Substitutions in a minibinder against a gamma-butyrobetaine hydroxylase-like domain

The target was a gamma-butyrobetaine hydroxylase-like N-terminal domain-containing protein from Pseudomonadota.

Target sequence: MSERWPTEIRLSGDKRILTVAFDGGGRFELPAEYLRVSSPSAEVQGHSPAERKVLGGKRDVAILSVEPIGNYAVKLFFDDMHDTGIYGWDYLFDLGREYRNRWSTYLRELEERGLTRDRVTSAPAKTSHGSGGCGSGGCGCH

Starting binder sequence: GKLSLEEFLRANGYTEETIAKLKKAFPEEFDNPNLRFDPALYRIEPRLMFIYDDPYMVMVAILDKKTGKAVLRMFVNVSKEELGDLLARQANQ

In silico complex, binder last:
């Protein structure tokens, strides 16, 4: 059972950083990309650890709105139309506390899958080492 | 005497629109006959949770005046106008 209550939830002017502060301590600046790829929604987490999706292409995602769910969570609406993630206070705290480890794990998982944080651009007109056309440095795009 | 949650909010100047939002989000609390509030013992404290353009998220806390501890916390998105009214009313209590 969580004893943590938020004292501040702030969205940055560019809508890419959500700041959450808690009574008892802890103030975290959570990038929208990080929140998006860590969404607790079944769309991302699946029904088991093996079903969890590693999502690339979310570098530029922004949070369009934040809606309270009961007194225990917020639902985040992202500009890529993802709106099924309900983030409890403990989960937000854990995301903040564990940011370095979770983010490094995510970046490694992207690399292992040949994905990048950047959106895939139009199909390439030519091929280069690693394939061209998308703006990412991943799987063959320039 | 003791007021229901709805009566307590109304007595503290909350609009019917805001009360309706809270009721939709917290139906069990509004229907709980044991949640009764004597204004001599309890106060409502709205606290701004968000700082960006409309809507604003406010935590509506009901505090025990003796202990200063919250006995109920409810969250609601309000317009800028509603926020200003809530904070001004709080300052005058």
């Amino acid at each position: 059972m969580s004893e943590r209550w938020p004292t501040e939830i702030r969205l940055s002017g560019d809508k890419r950083i959500l700041t959450v502060a808690f009574d008892g301590g802890g103030r975290f600046e959570l990038p929208a990309e990080y929140l998006r790829v860590s969404s607790p929604s079944a769309e991302v987490q699946g029904h088991s650890p093996a079903e969890r999706k590693v999502l690339g292409g979310k570098r530029d995602v922004a949070i369009l709105s934040v809606e309270p769910i009961g007194n225990y969570a917020v639902k985040l609406f992202f500009d890529d139309m993802h709106d099924t993630g309900i983030y409890g206070w403990d989960y937000l705290f854990d995301l903040g506390r564990e940011y370095r480890n979770r983010w490094s794990t995510y970046l490694r998982e992207l690399e292992e899958r040949g994905l990048t944080r950047d959106r895939v651009t139009s199909a390439p007109a030519k091929t280069s080492h690693g394939s061209g056309g998308c703006g990412s440095g991943g799987c063959g795009c320039h | 005497g003791k007021l229901s949650l709805e009566e307590f909010l109304r007595a503290n100047g909350y609009t019917e629109e805001t009360i309706a939002k809270l009721k939709k989000a917290f139906p069990e609390e509004f229907d709980n006959p044991n949640l009764r509030f004597d204004p001599a013992l309890y106060r409502i404290e709205p606290r701004l949770m968000f700082i960006y353009d409309d809507p604003y998220m406010v935590m509506v806390a009901i505090l025990d005046k003796k202990t200063g501890k919250a006995v109920l916390r409810m969250f609601v998105n309000v317009s800028k106008e509603e926020l200003g009214d809530l904070l001004a009313r709080q300052a005058n209590q």

All structures and effects on binding were computed with a model rather than measured.

Step 1. I51M+R73S+F75I was applied to the starting binder, the first template. Binder I51 had touched target R10, R73 had met W5 and N71, and F75 had rested against P6, P68, N71 and W89. Predicted binding was greatly reduced, and the template was kept. The variant could not be placed reliably on the target. Shrinking two large interface side chains was a plausible cause, although no substitution was isolated.

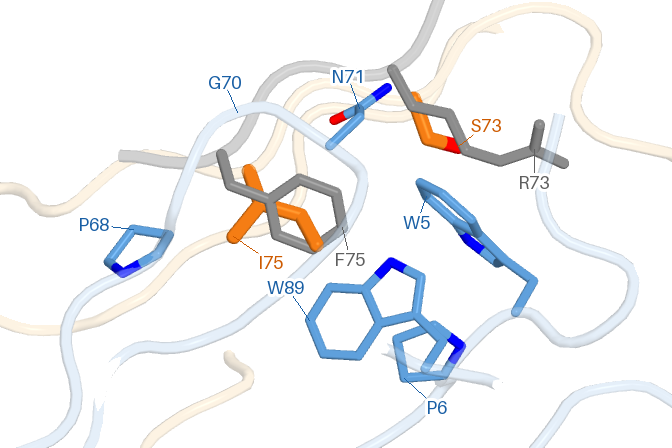
F75I and R73S are shown with target W5, P6, P68, N71 and W89, with old side chains in gray, new ones in orange and target residues in blue. Here and below, any dashes link polar atoms that lie close in one sampled model; the text counts only contacts that most of the models share.

Step 2. N77F replaced a binder asparagine that hydrogen-bonded to the backbone of target V66 and touched P68. The calculation strongly disfavored it and gave no dependable binding geometry. Phenylalanine has no side-chain hydrogen-bond donor and may have been too bulky here.

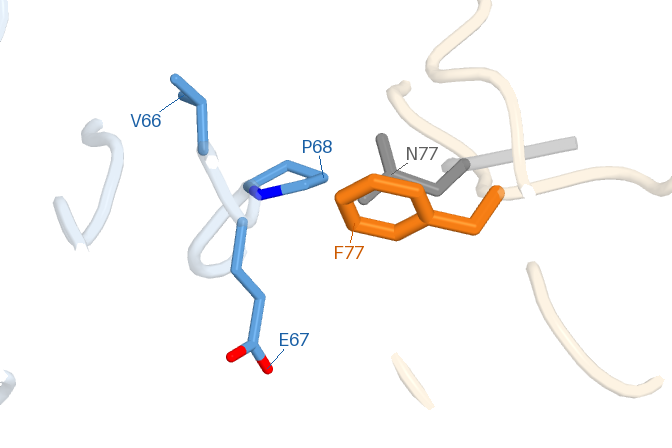
N77F is shown beside target V66, E67 and P68.

Step 3. R73Y changed the arginine that lay against target W5 and made a backbone hydrogen bond to N71. The variant was predicted to bind more weakly, and its placement was uncertain. An aromatic ring apparently could not stand in for the flexible, positively charged side chain.

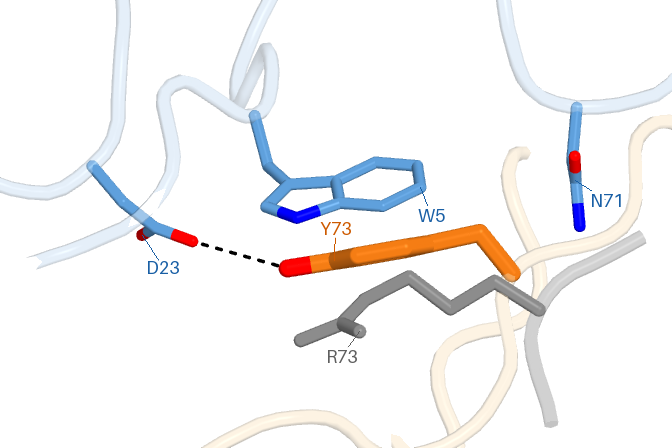
R73Y is shown with target W5, D23 and N71.

Step 4. M57R altered a methionine nestled against target V66, P68 and V74. It was predicted to be severely damaging, and no reliable complex emerged. Burying a charge among these nonpolar side chains was probably costly.

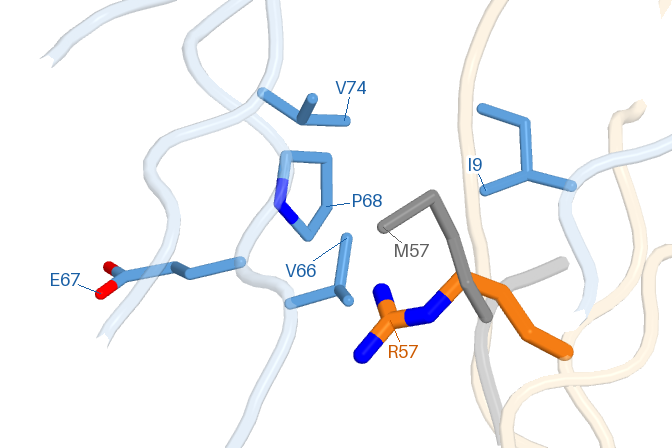
M57R is shown near target I9, V66, P68 and V74.

Step 5. F75Y added a hydroxyl to the ring contacting target P6, P68, N71 and W89. Predicted binding was essentially unchanged, so F75 stayed. Tyrosine preserved those contacts and hydrogen-bonded to the P6 backbone, while binder M57 exchanged target V74 for I9 and binder R73 lost its bond to N71. The shared ring seemed to matter more than the hydroxyl.

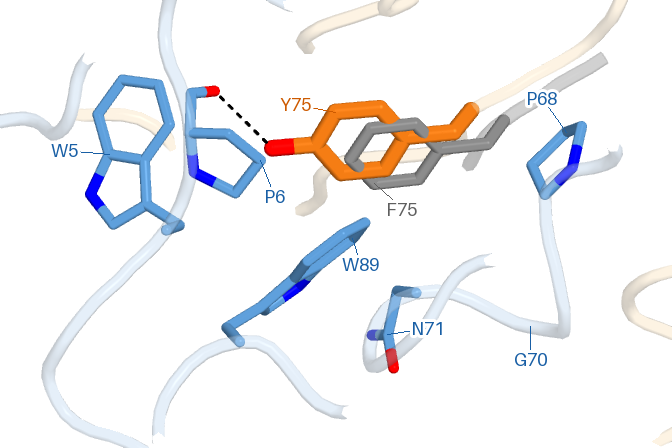
F75Y is shown among target W5, P6, P68, N71 and W89.

Step 6. L35V shortened a binder loop residue that had no persistent contact with the target. This variant was predicted to bind more tightly and became the template. Valine made no lasting contact either, so the contacts did not explain the gain.

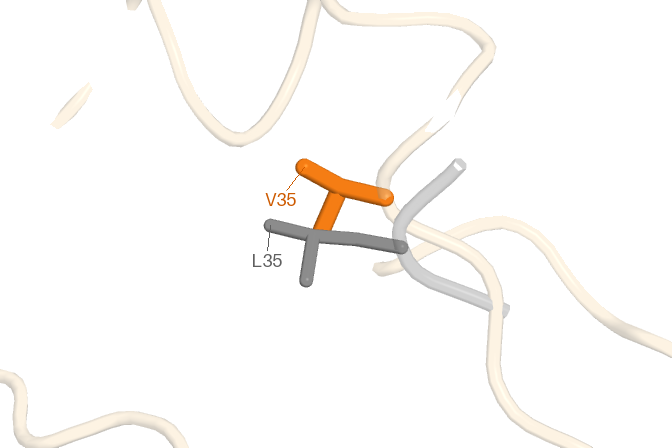
L35V is shown, with no target residue near enough to draw.

Step 7. K23R+F26Y+M49L changed binder K23, a helix residue without stable target contacts; F26, which touched target G70 and N71; and M49, which lay along P6, T7, E8 and I9. Predicted binding was reduced, and the set was dropped. R23 stayed off the target, Y26 added a hydrogen bond to the G70 backbone, and L49 reached only P6 and T7. The lost packing may have contributed, but the individual effects were unresolved.

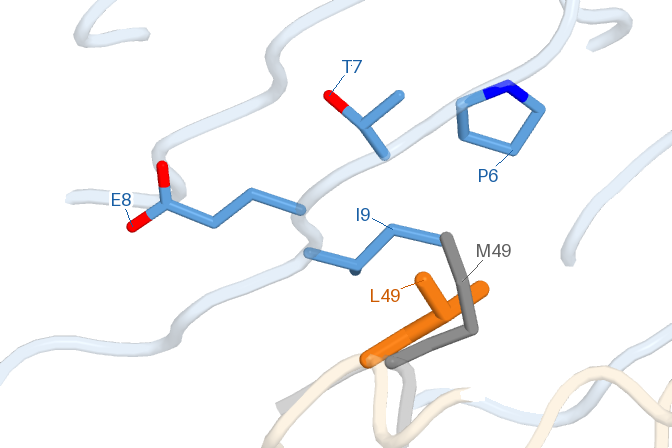
M49L is shown alongside target P6, T7, E8 and I9.

Step 8. F26Y+F50S+S79N involved three binder loop residues: F26 against target G70 and N71, F50 against R10, and S79 with no regular partner. The calculation favored the combination, which became the template. Y26 again bonded to the G70 backbone, S50 only grazed target I9 and R10, and N79 remained unengaged. A large ring at position 50 thus appeared dispensable, though no single substitution could be credited.

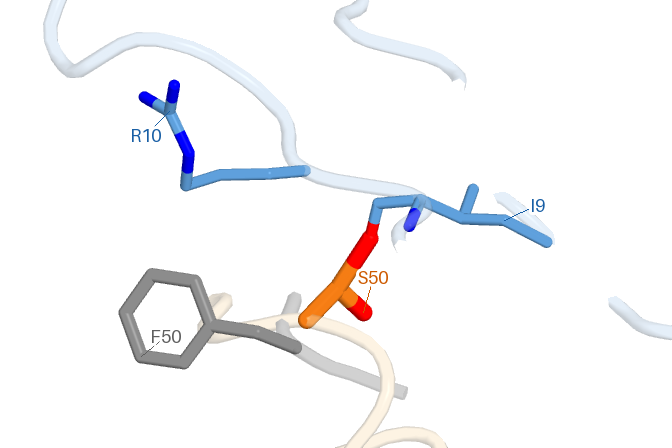
F50S is shown next to target I9 and R10.

Step 9. M57Y+R73F+F75W altered the binder's strands, where M57 touched target V66 and P68, R73 met W5 and N71, and F75 contacted W5, P6, P68, N71 and W89. The variant was predicted to bind much more weakly. The binder shifted, leaving Y57 on P68 alone, F73 on W5, P6 and N71, and W75 on I9, P68, V74 and W89. Binder R47 gained contacts with target P6, T7 and D23, but Y26 lost N71, and M49 lost P6 and its backbone bond to I9. Together, the new rings may have been too bulky for the original fit.

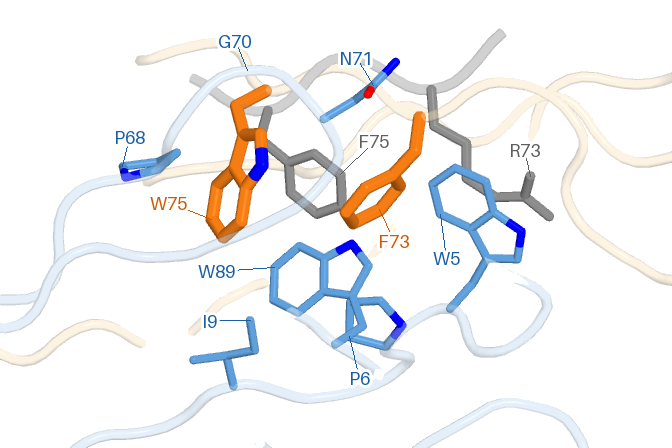
F75W and R73F are shown with target W5, P6, I9, P68, N71 and W89.

Step 10. Y52H+M57L+F75L replaced binder Y52, which touched target L11 and V66, along with M57 and F75, which both leaned on P68. The set was strongly disfavored by the calculation, and no trustworthy arrangement was found. Poorer coverage of the target's nonpolar surface was a possible cause, not traceable to any one position.

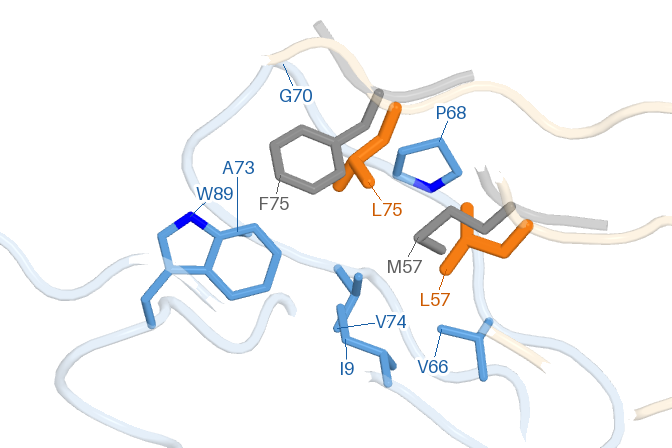
F75L and M57L are shown with target I9, V66, P68, V74 and W89.

Step 11. E28K+M49L+R89A changed two binder helix residues lacking stable target contacts, plus M49, which touched target P6, T7 and I9 and paired with the I9 backbone. Predicted binding was improved, and all three were carried forward. L49 reproduced the methionine's contacts, and binder M57 gained target I9. K28 and A89 remained unengaged, so any contribution from them, perhaps through charge or helix stability, was presumably indirect.

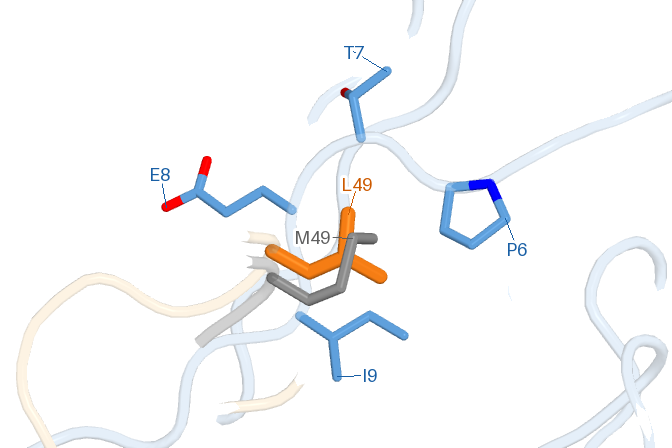
M49L is shown against target P6, T7, E8 and I9.

Step 12. R73M removed the charge from the binder side chain resting on target W5. A large loss of binding was predicted, and R73 was retained. Methionine still touched W5 and made a backbone hydrogen bond to N71, so lost contacts did not account for the result. Together with R73Y, it suggested a role for arginine's charge or its flat guanidinium group.

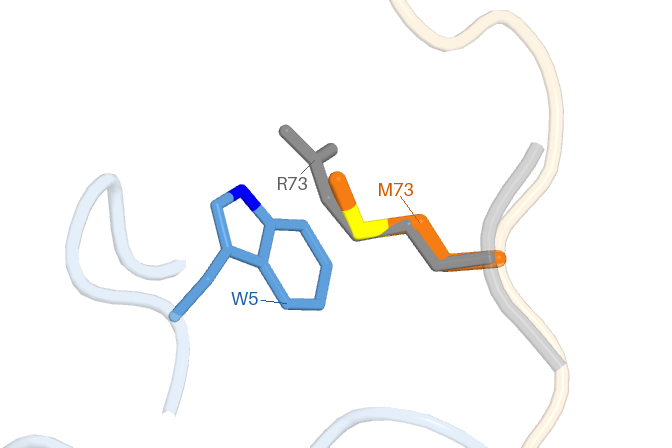
R73M is shown beside target W5.

Step 13. Y26H replaced the tyrosine that touched target G70 and hydrogen-bonded to its backbone. The substitution was predicted to be tolerated, with no clear gain, and Y26 stayed. Histidine contacted G70 and N71 without that bond, which suggested that a ring against this target loop was sufficient.

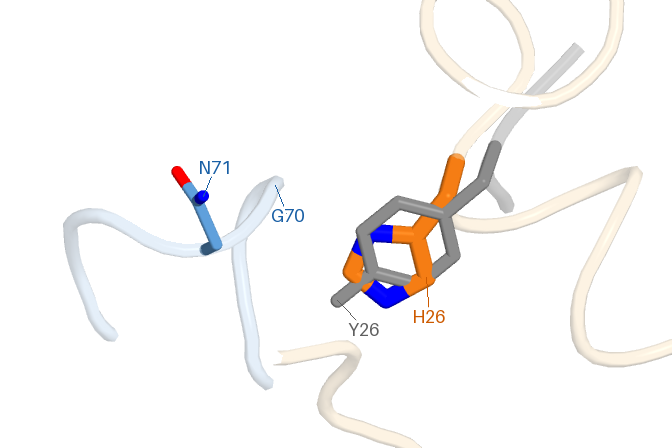
Y26H is shown with target G70 and N71.

Step 14. F75Q put an amide in place of the ring set among target W5, P6, P68, N71 and W89. Predicted binding fell sharply, and the binder's position became uncertain. A flexible polar side chain probably could not match the broad face that phenylalanine or tyrosine offered to these prolines and tryptophans.

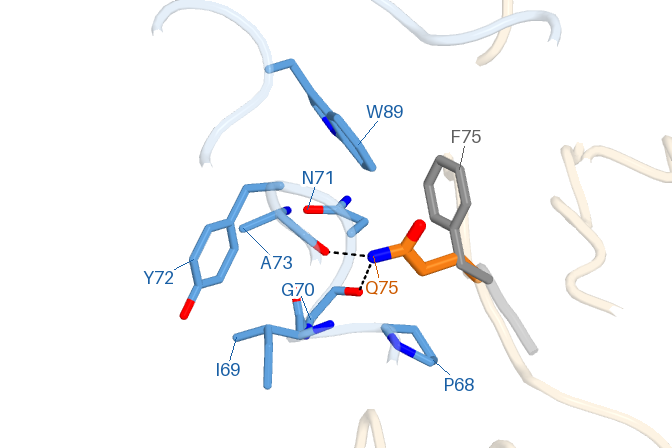
F75Q is shown near target P68, G70, N71 and W89.

Step 15. N77Y changed the asparagine that now hydrogen-bonded to target E67 as well as the V66 backbone, and touched P68. It was predicted to be highly damaging. Tyrosine kept the V66 bond and P68 contact but lost E67, while binder F75 lost target W5 and binder R47 gained P6, T7 and D23. As with N77F, the site appeared to suit a compact polar group better than a ring.

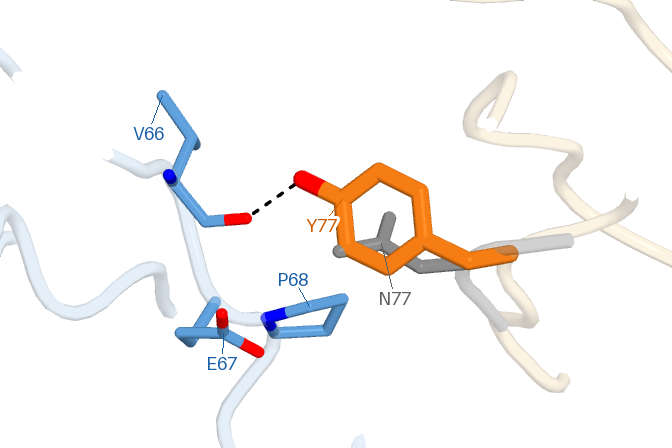
N77Y is shown with target V66, E67 and P68.

Step 16. L48M+D53E+M57F altered binder L48 and D53, which brushed target T7 and L11 respectively, and M57, which contacted I9, V66 and P68. The variant was predicted to bind more weakly and was not kept. M48 had no lasting contact, E53 settled against L11, and F57 added V74, while binder N77 lost target P68. The rigid ring may have disturbed neighboring packing, but its effect was not isolated.

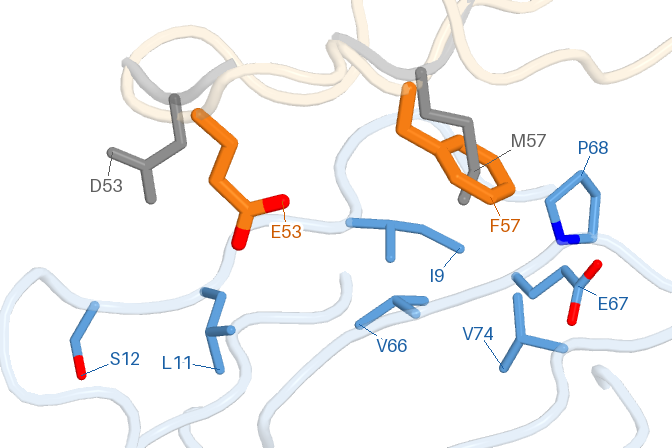
M57F and D53E are shown with target I9, L11, V66, P68 and V74.

Step 17. L49M restored methionine where leucine touched target P6, T7 and I9 and paired with the I9 backbone. Predicted binding was about the same, and L49 remained. Methionine kept the backbone bond and the P6 and T7 contacts but no longer packed against I9. Either side chain seemed adequate, making M49L an unlikely sole cause of the outcomes in steps 7 and 11.

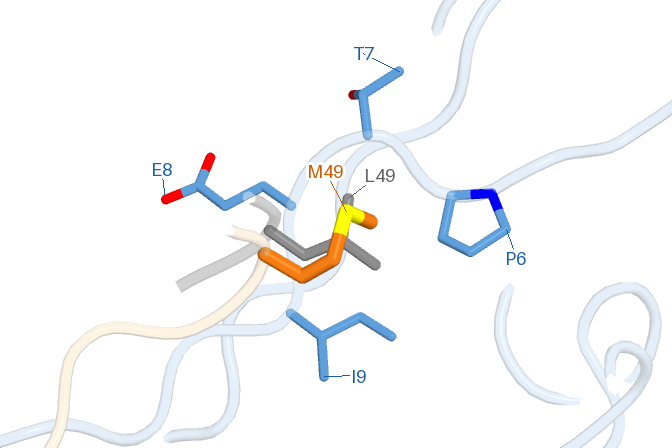
L49M is shown alongside target P6, T7, E8 and I9.

Step 18. D54P replaced a binder loop aspartate that had no sustained target contact. It was predicted to be advantageous and was adopted. P54 formed a backbone-to-backbone hydrogen bond with target L11. Binder R47 bonded to the target P6 backbone, touched T7 and formed a salt bridge with D23, while M57 lost V66 and N77 lost P68. Proline may have held the loop in a shape that presented its carbonyl to L11. The R47 contacts alone were no guarantee of improvement, having also appeared in steps 9 and 15.

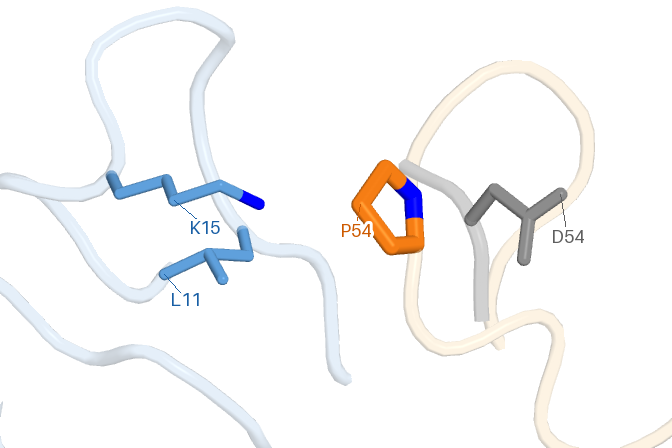
D54P is shown with target L11 and K15, with the previous binder superimposed on the new pose.

The best design carried F26Y+E28K+L35V+M49L+F50S+D54P+S79N+R89A and was predicted to bind much more tightly than the starting binder, with a confidently modelled interface.

Final binder sequence: GKLSLEEFLRANGYTEETIAKLKKAYPKEFDNPNVRFDPALYRIEPRLLSIYDPPYMVMVAILDKKTGKAVLRMFVNVNKEELGDLLAAQANQ

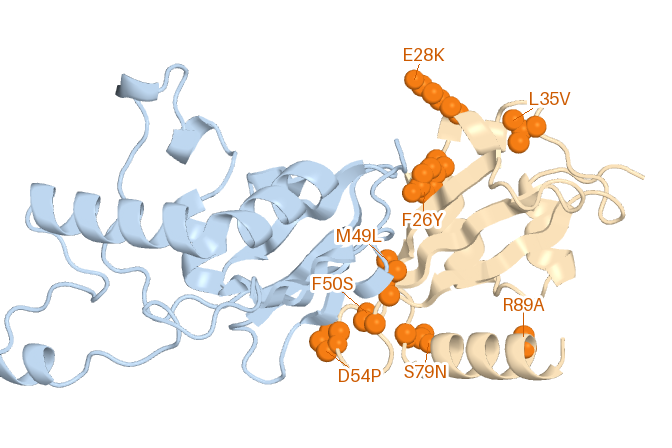
The whole final complex is shown with the target in pale blue, the binder in pale orange and side chains differing from the start as orange spheres.

Overall, the predictions favored preserving four binder strand residues. Position 75 called for phenylalanine or tyrosine against target P6, P68, N71 and W89. Position 57 suited a flexible, nonpolar methionine against I9, P68 and V74. Arginine was preferred at 73, beside target W5, and a compact asparagine at 77, hydrogen-bonded to target E67 and the V66 backbone.

Around this core, the predictions favored backbone pairing with the target's strand, through leucine or methionine at binder position 49 opposite I9 and proline at 54 opposite L11. Tyrosine or histidine served at 26, against target G70. The final model also included a hydrogen bond from binder S50 to the target I9 backbone, and salt bridges from binder R47 and D53 to target D23 and R10 respectively, none tested separately. The substitutions to avoid, by these calculations, were arginine at 57, glutamine at 75, neutral residues at 73, aromatic rings at 77, and several core replacements at once.